# Fitting an antibody to a basic patch on an AlpA family regulator

Arginine and lysine make awkward binding partners: their charged tips want water or an opposite charge, while their long stems suit greasy company. This site, on an AlpA family phage regulatory protein from Alteromonadales, mixes both with a tryptophan and several aliphatic side chains. The problem was to satisfy all of them with an antibody Fv.

Target sequence: MNNEILNSKEVAKMLGISRATLWRLRTNNDSQCSNPFPKPIQITVRLIGWEKHVLDNWLKEQRKQLH

Starting antibody: VH: QVQLVQSGAEVKKPGSSVKVSCKASGGSFDNYLIGWVRQAPGQGLEWVGSVSPNFGEANYARKFQGRVTITADKSSNIAYMELTSLRFEDTAVYYCARTQLLWYDYETGPSYSVMDVWGQGTTVTVSS VL: QSALTQPPSASGSPGQSVTISCTGTYNDIGDGLSVSWYQQHAGKVPKLMIFENDIRPSGVPDRFSGSKSGNTASLTVSGLQAEDEADYYCSSDAGNSNYHVFGGGTKLTVL

Modelled complex:
Amino acid sequence: MNNEILNSKEVAKMLGISRATLWRLRTNNDSQCSNPFPKPIQITVRLIGWEKHVLDNWLKEQRKQLH
Amino acid sequence: QVQLVQSGAEVKKPGSSVKVSCKASGGSFDNYLIGWVRQAPGQGLEWVGSVSPNFGEANYARKFQGRVTITADKSSNIAYMELTSLRFEDTAVYYCARTQLLWYDYETGPSYSVMDVWGQGTTVTVSS
Amino acid sequence: QSALTQPPSASGSPGQSVTISCTGTYNDIGDGLSVSWYQQHAGKVPKLMIFENDIRPSGVPDRFSGSKSGNTASLTVSGLQAEDEADYYCSSDAGNSNYHVFGGGTKLTVL
Repeated sequence: MNNEILNSKEVAKMLGISRATLWRLRTNNDSQCSNPFPKPIQITVRLIGWEKHVLDNWLKEQRKQLH
Repeated sequence: QVQLVQSGAEVKKPGSSVKVSCKASGGSFDNYLIGWVRQAPGQGLEWVGSVSPNFGEANYARKFQGRVTITADKSSNIAYMELTSLRFEDTAVYYCARTQLLWYDYETGPSYSVMDVWGQGTTVTVSS
Repeated sequence: QSALTQPPSASGSPGQSVTISCTGTYNDIGDGLSVSWYQQHAGKVPKLMIFENDIRPSGVPDRFSGSKSGNTASLTVSGLQAEDEADYYCSSDAGNSNYHVFGGGTKLTVL
């Protein structure tokens, strides 16, 4: 199992998006979106990250919605 | 939509304590800090402190160190701020706010934080 | 005393632009540090308008813009409208100290 954890900068790079777009994805997670952006895990009090496999799965589901 | 709902107004005597609650509805405290900010009548915003619901760790502004305790109960989605040894100048509206952790870059330092969702405020009046 | 200094007031006529400054020490607002701006109408709760110096959250009009240069951040409100009359606060997450600071606030009046 791949347990790689990406920080916000790495996630933005992986997705090819801006800081503003990542913020909108993060803050609209509790909207009426059918495939909401994954919540981060909190590594420490001030450090967050996303597990890469969770992001990969989210992308897989996004591709289905584009078709 | 996440909303933060705070407990009702309090009138307290000098030397007493107050405990204000802040409950998340429409979402949870996961992956956030809960910050507390106060505003005295006609004055600006003043940061009191914050707590991590996941870690139970709190940080306080130096001015309040020793008089304030900020806690969170992750299972109930309720955070609390308790201020002791109340003084007349503690009269203020006390806000809780969901504090998002922002861009993390381990090479430039810790994450930045911003308060994106605010509770309605709790008026605490300290009078004789 | 506020660690971040703002002018106590600012004013402009409808349609004009107004810039509100926010100045602090290098350790409070310098390189690598992030500034946010909050709007507060009288009797209302604060609202996040700008974060990370220049990013608008969803629902904030594009006439609000932010910038930072050196130890000074700026909030510019262009195309000024009556509803922009409010108090505006800058804030910074002062380095890695787990310490958050607000500016003293600026009362923006629309003439």

Every structure and outcome here is a computed prediction, unverified by experiment. Numbering is sequential along each chain, with antibody residues labelled heavy or light. Each variant was compared with the parent, the best design up to that point.

## 1. Heavy Leu101Lys

Heavy Leu101, in CDR-H3, had no assignable contacts because the starting antibody could not be placed reliably on the target. Introducing lysine gave looser predicted binding. The placement stayed uncertain, so although added positive charge may suit a basic site poorly, no contact explained the result. The parent was kept.

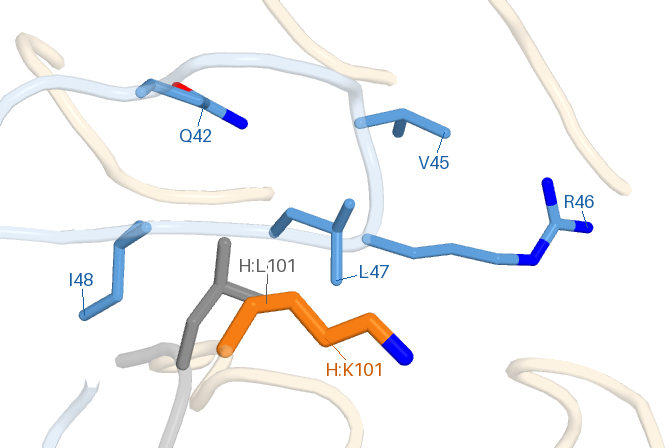
Heavy Leu101Lys with target Gln42, Val45, Arg46, Leu47 and Ile48; close-ups show the old side chain in gray, the new in orange and target residues in blue. Throughout, dashed lines are the polar contacts of just the one model drawn; the text goes by what most predictions agree on, which may be fewer bonds.

## 2. Heavy Gly26Asn

Heavy Gly26, in CDR-H1, likewise had no known partner. Engineered into the parent, asparagine roughly preserved predicted binding. The complex remained unresolved, and the substitution was not adopted.

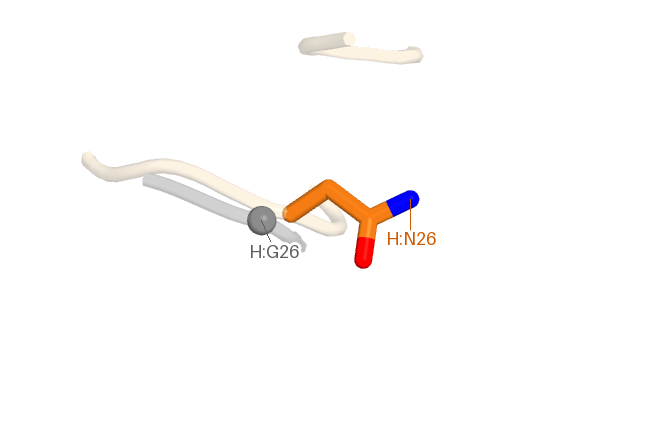
Heavy Gly26Asn, with no target residue near enough to draw.

## 3. Light Ile55Val

This substitution trimmed one carbon from a CDR-L2 residue whose contacts were also unknown. The takeaway was that predicted binding improved. A credible pose appeared, with light Val55 against helical target residues Arg19 and Ala20. The smaller side chain may have fitted the helix more comfortably, and this variant became the parent.

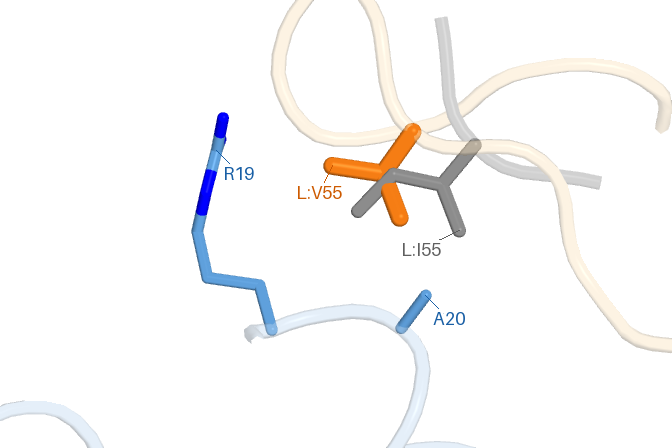
Light Ile55Val beside target Arg19 and Ala20.

## 4. Heavy Trp103Asp + light Asp31Asn + light Tyr99Ser

Heavy Trp103, in CDR-H3, rested against target Ser8. Light Asp31 (CDR-L1) and light Tyr99 (CDR-L3) had no lasting contacts. The variant's predicted affinity came out ahead, and all three substitutions were carried forward.

Heavy Asp103 met target Asn7 and hydrogen-bonded to both the side chain and backbone of Ser8. Carboxylates suit the exposed backbone amides at the start of a helix, a plausible reason for the gain, though the light substitutions may have contributed. Heavy Ser52 also gained a hydrogen bond to target Gln42, while heavy Asp105 lost its salt bridge to Lys9 and heavy Asp30 its packing against Lys39.

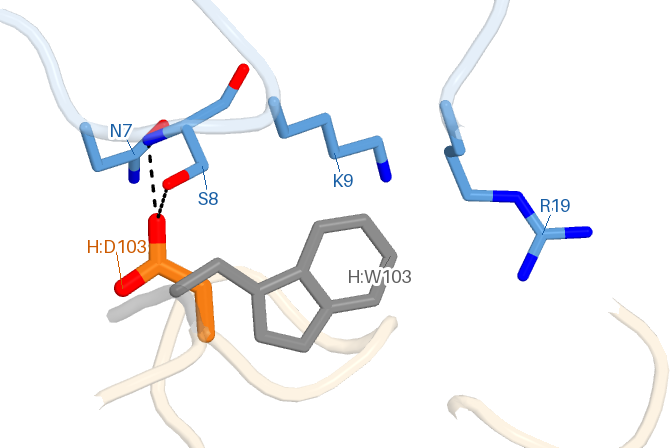
Heavy Trp103Asp with target Asn7, Ser8, Lys9 and Arg19.

## 5. Heavy Ser28Thr + heavy Glu57Thr + heavy Ser113Thr + light Val55Phe

Heavy Ser28 (CDR-H1) grazed target Lys39, heavy Glu57 (CDR-H2) lay against Val45, and heavy Ser113 (CDR-H3) brushed Arg46. Light Val55 sat on Arg19 and Ala20. The model put affinity lower than before, so the parent stayed.

The threonines kept the old contacts, and light Phe55 additionally reached target Trp23. However, hydrogen bonds from heavy Ser52 to Gln42 and from the light Glu52 backbone to Arg19 disappeared. The bulky ring may have nudged the antibody out of position.

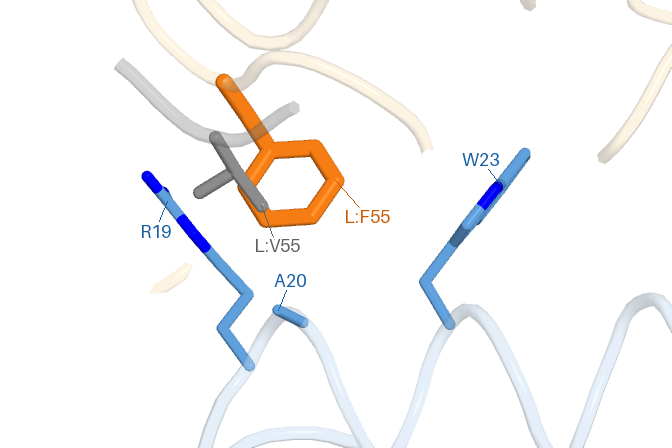
Light Val55Phe with target Arg19, Ala20 and Trp23.

## 6. Light His100Arg

Light His100, in CDR-L3, had no persistent hold on the target. With arginine introduced, predicted binding loosened, and the variant was dropped. The arginine found no partner either, although light Ser58 picked up target Arg24. The contacts did not explain the decline.

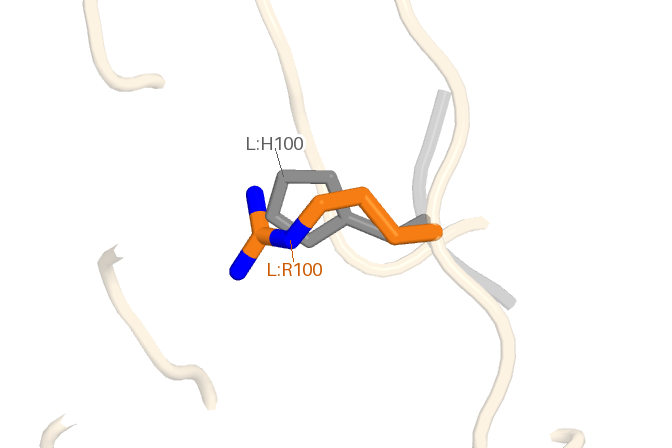
Light His100Arg, with no target residue within drawing range.

## 7. Heavy Leu101Glu + light Gly95Glu

In the parent, heavy Leu101 nestled among target Gln42, Arg46 and Ile48, its backbone hydrogen-bonded to Arg26. Light Gly95, in CDR-L3, made no regular contact. Together, the glutamates loosened predicted binding sharply and were discarded.

No reliable pose survived. Burying a charge in the leucine's partly greasy niche was probably costly despite the nearby arginines, though replacing the glycine could also have strained its loop.

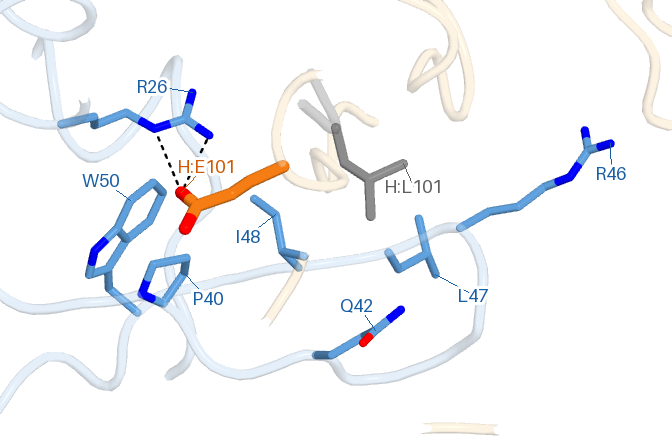
Heavy Leu101Glu among target Arg26, Pro40, Gln42, Arg46, Leu47, Ile48 and Trp50.

## 8. Heavy Leu33Val + heavy Gln100Ile + heavy Asp103Tyr

Heavy Leu33 (CDR-H1) skimmed target Gln42, Val45 and Arg46. Heavy Gln100 (CDR-H3) touched Trp23 and hydrogen-bonded to Arg26, while heavy Asp103 held Asn7 and Ser8. Here predicted binding deteriorated, leaving the parent in place.

Heavy Val33 no longer reached Arg46, heavy Ile100 kept only Trp23, and heavy Tyr103 traded the Ser8 hydrogen bonds for contact with Lys9. Those polar losses probably outweighed new packing between heavy Tyr104 and target Leu47.

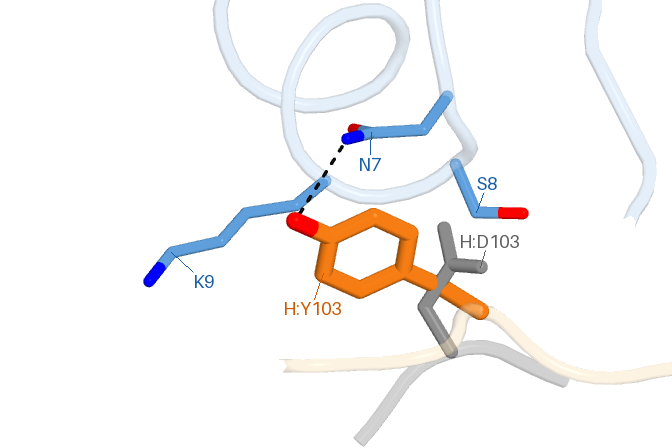
Heavy Asp103Tyr with target Asn7, Ser8 and Lys9.

## 9. Heavy Glu107Ser + heavy Pro110Ala

Neither CDR-H3 residue engaged the target consistently. Set against the parent, the variant came out ahead in predicted affinity and replaced it.

The new residues also stayed clear of the target, but heavy Asp103 added a hydrogen bond to the Lys9 backbone and heavy Asp30 regained Lys39, while light Leu48 left Trp23. Removing the proline's constraint may have let the loop settle, although the two substitutions were never separated.

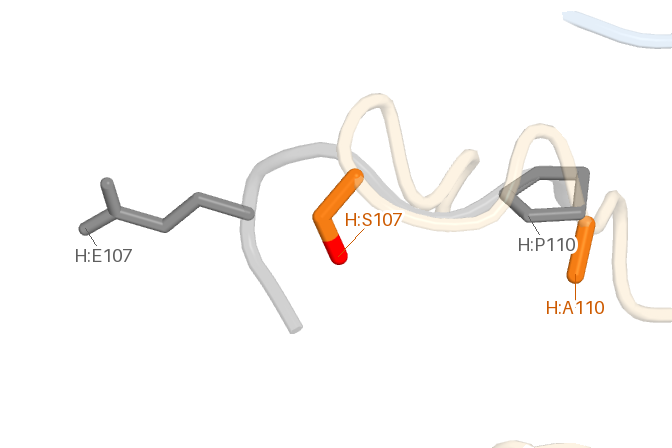
Heavy Glu107Ser + heavy Pro110Ala, with the old binder laid onto the new pose and no target residue close enough to draw.

## 10. Heavy Ser52Leu + heavy Gln100Phe + heavy Tyr112Glu + light Phe51Ile

Heavy Ser52 (CDR-H2) hydrogen-bonded to target Gln42 and touched Val45, while heavy Tyr112 (CDR-H3) grazed Arg46. Heavy Gln100 and the framework residue light Phe51 both leaned on Trp23. The model left affinity far lower than before, and the parent stood.

The antibody could no longer be placed with confidence. Reshaping two Trp23 partners while removing a hydrogen-bonding hydroxyl may have been too much, but no single substitution could be blamed.

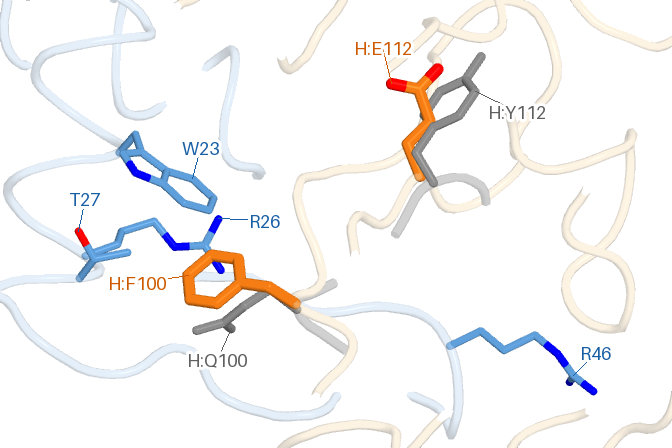
Heavy Gln100Phe + heavy Tyr112Glu with target Trp23, Arg26, Thr27 and Arg46.

## 11. Heavy Leu101Ile + heavy Asp116Gln + light Asp93Arg

Heavy Leu101 occupied its niche by target Arg46, heavy Asp116 (CDR-H3) bordered Trp23, and light Asp93 (CDR-L3) formed a salt bridge with Arg46. Introducing these substitutions gave much looser predicted binding, and none was kept.

Light Arg93 now put a positive charge beside Arg46, a likely source of repulsion. Heavy Ile101 lost touch with that arginine, and heavy Asp30 lost its salt bridge to Lys39. A few added contacts, including heavy Gln116 with target Thr27, apparently could not compensate.

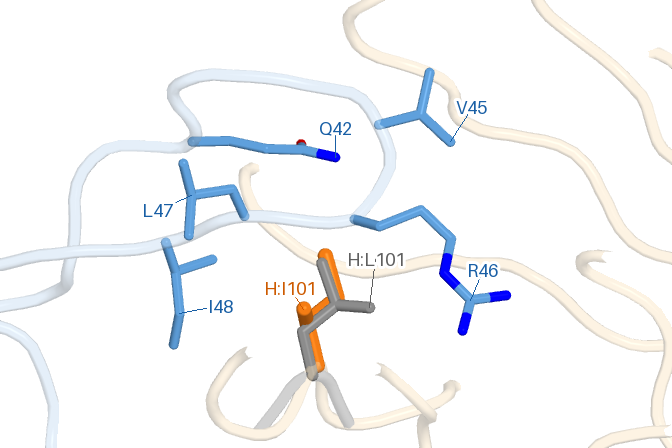
Heavy Leu101Ile with target Gln42, Val45, Arg46, Leu47 and Ile48.

## 12. Heavy Ser28Thr + heavy Glu57Thr + heavy Asp103Trp + light Asp93Ser

Heavy Ser28 had no stable contact, heavy Glu57 touched target Val45, heavy Asp103 gripped Ser8 and Lys9, and light Asp93 paired with Arg46. Built into the parent, the set loosened predicted binding and was abandoned.

The threonines changed little, and light Ser93 let go of Arg46. Heavy Trp103 only brushed Arg46, having surrendered the aspartate's hydrogen bonds. New backbone bonds from heavy Leu102 to Ser8 and heavy Gly109 to Arg46 seemed insufficient, again pointing to the value of aspartate at heavy 103.

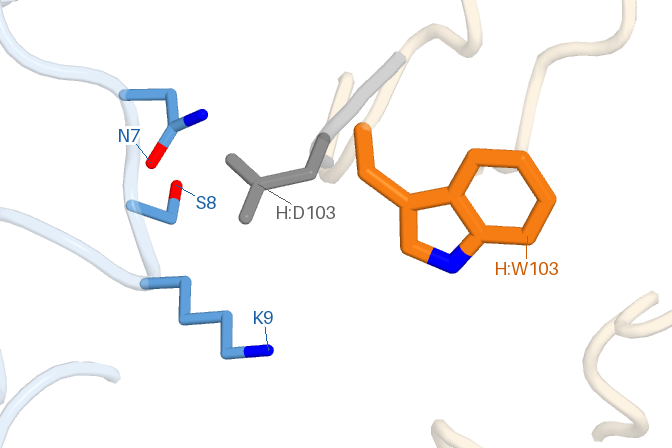
Heavy Asp103Trp with target Asn7, Ser8 and Lys9.

## 13. Heavy Ser52Asn + heavy Phe55Pro + heavy Glu57Met + heavy Leu101Ala

The three CDR-H2 residues all touched target Val45, with heavy Ser52 also bonding to Gln42 and heavy Phe55 covering Gln42 and Thr44. Heavy Leu101 filled the adjoining niche. Predicted binding deteriorated steeply, so the parent was retained.

No trustworthy pose remained. Losing both phenylalanine and leucine probably stripped away much of the cover for this strand and loop, and proline may have distorted CDR-H2.

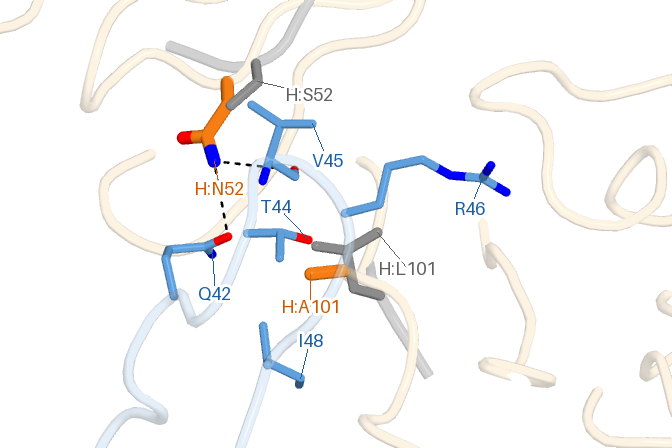
Heavy Leu101Ala + heavy Ser52Asn with target Gln42, Thr44, Val45, Arg46 and Ile48.

## 14. Heavy Ser28Thr + light Arg56Lys + light Pro57Ile + light Asp93Thr

Heavy Ser28 remained unengaged. In CDR-L2, light Arg56 grazed target Ala20 and light Pro57 lay against Trp23, while light Asp93 bridged to Arg46. The variant's predicted affinity came out ahead, making it the parent.

Heavy Thr28 and light Lys56 behaved like their predecessors. Light Ile57 kept Trp23 and light Ser58 gained Arg24, although heavy Leu102 lost Trp23. Isoleucine may have fitted the indole better, but the contacts gave no clear explanation. Light Thr93 gave up the salt bridge, which was evidently dispensable here.

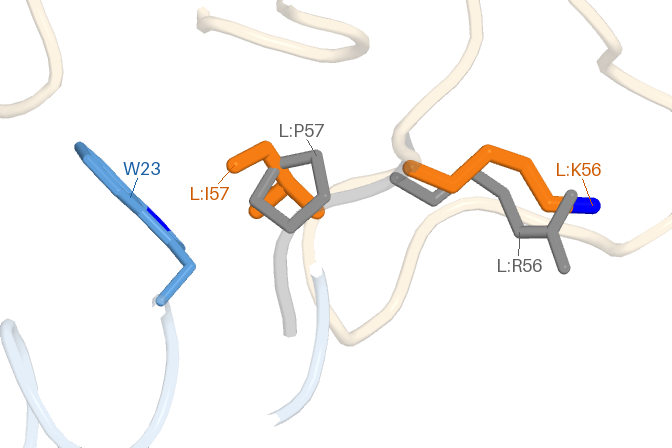
Light Pro57Ile + light Arg56Lys with target Trp23.

## 15. Heavy Ser111Asn + heavy Asp116Ser + light Asn98Asp

Heavy Ser111 (CDR-H3) and light Asn98 (CDR-L3) both lay against target Arg46, the serine also bonding to its backbone. Heavy Asp116 touched Trp23. The model placed affinity far below the parent's, and the set was rejected.

Heavy Asn111 and heavy Ser116 preserved their contacts, but light Asp98 only skimmed Val45 and Arg46, forming no salt bridge. As in variant 11, which also replaced heavy Asp116, heavy Asp30 lost Lys39. That hinted at an indirect role for heavy Asp116, though neither variant isolated it.

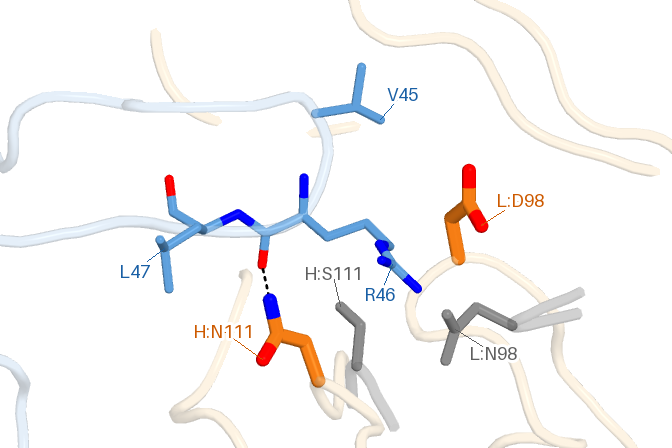
Heavy Ser111Asn + light Asn98Asp with target Val45, Arg46 and Leu47.

## The resulting antibody

Variant 14 was the best overall, combining the substitutions of variants 3, 4, 9 and 14. It had a confidently modelled interface and far better predicted binding than the start.

Final sequence: VH: QVQLVQSGAEVKKPGSSVKVSCKASGGTFDNYLIGWVRQAPGQGLEWVGSVSPNFGEANYARKFQGRVTITADKSSNIAYMELTSLRFEDTAVYYCARTQLLDYDYSTGASYSVMDVWGQGTTVTVSS VL: QSALTQPPSASGSPGQSVTISCTGTYNDIGNGLSVSWYQQHAGKVPKLMIFENDVKISGVPDRFSGSKSGNTASLTVSGLQAEDEADYYCSSTAGNSNSHVFGGGTKLTVL

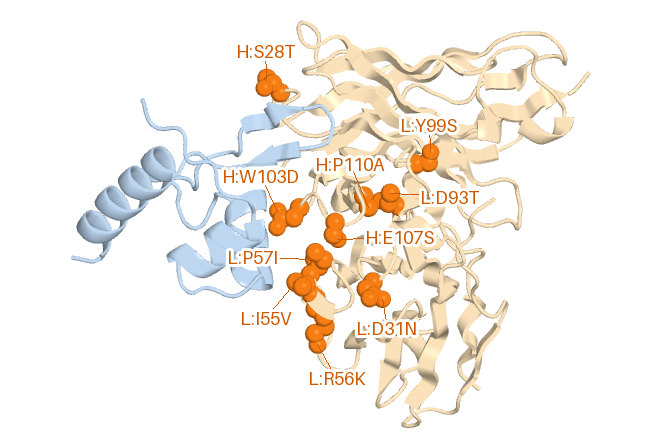
The final complex, with the target in pale blue, the antibody in pale orange and side chains that differ from the start as orange spheres.

## What this target wants

The predictions favored a small hydrogen-bond acceptor, aspartate, at heavy 103 for target Ser8 and Lys9. Along the target's strands and loop, they favored hydrophobic cover: heavy Leu101 against Arg46 and Ile48, heavy Phe55 over Gln42, Thr44 and Val45, and heavy Tyr104 on Leu47. Small polar residues completed that side, with heavy Asn54 bonding to Gln42 and heavy Ser111 to the Arg46 backbone.

Target Trp23 was surrounded by light Phe51 and Ile57 and heavy Gln100, Val114 and Asp116, while compact light Val55 suited Arg19 and Ala20. Salt bridges joined heavy Asp30 to target Lys39, and light Glu52 and Asp54 to Arg19.

The modelled outcomes argued against aromatics at heavy 103 or light 55, charge at heavy 101, and positive charge facing target Arg46, though most of that evidence came from combined substitutions. Acidic residues were favored where they had a well-placed partner, and simply adding them near this basic surface was not enough.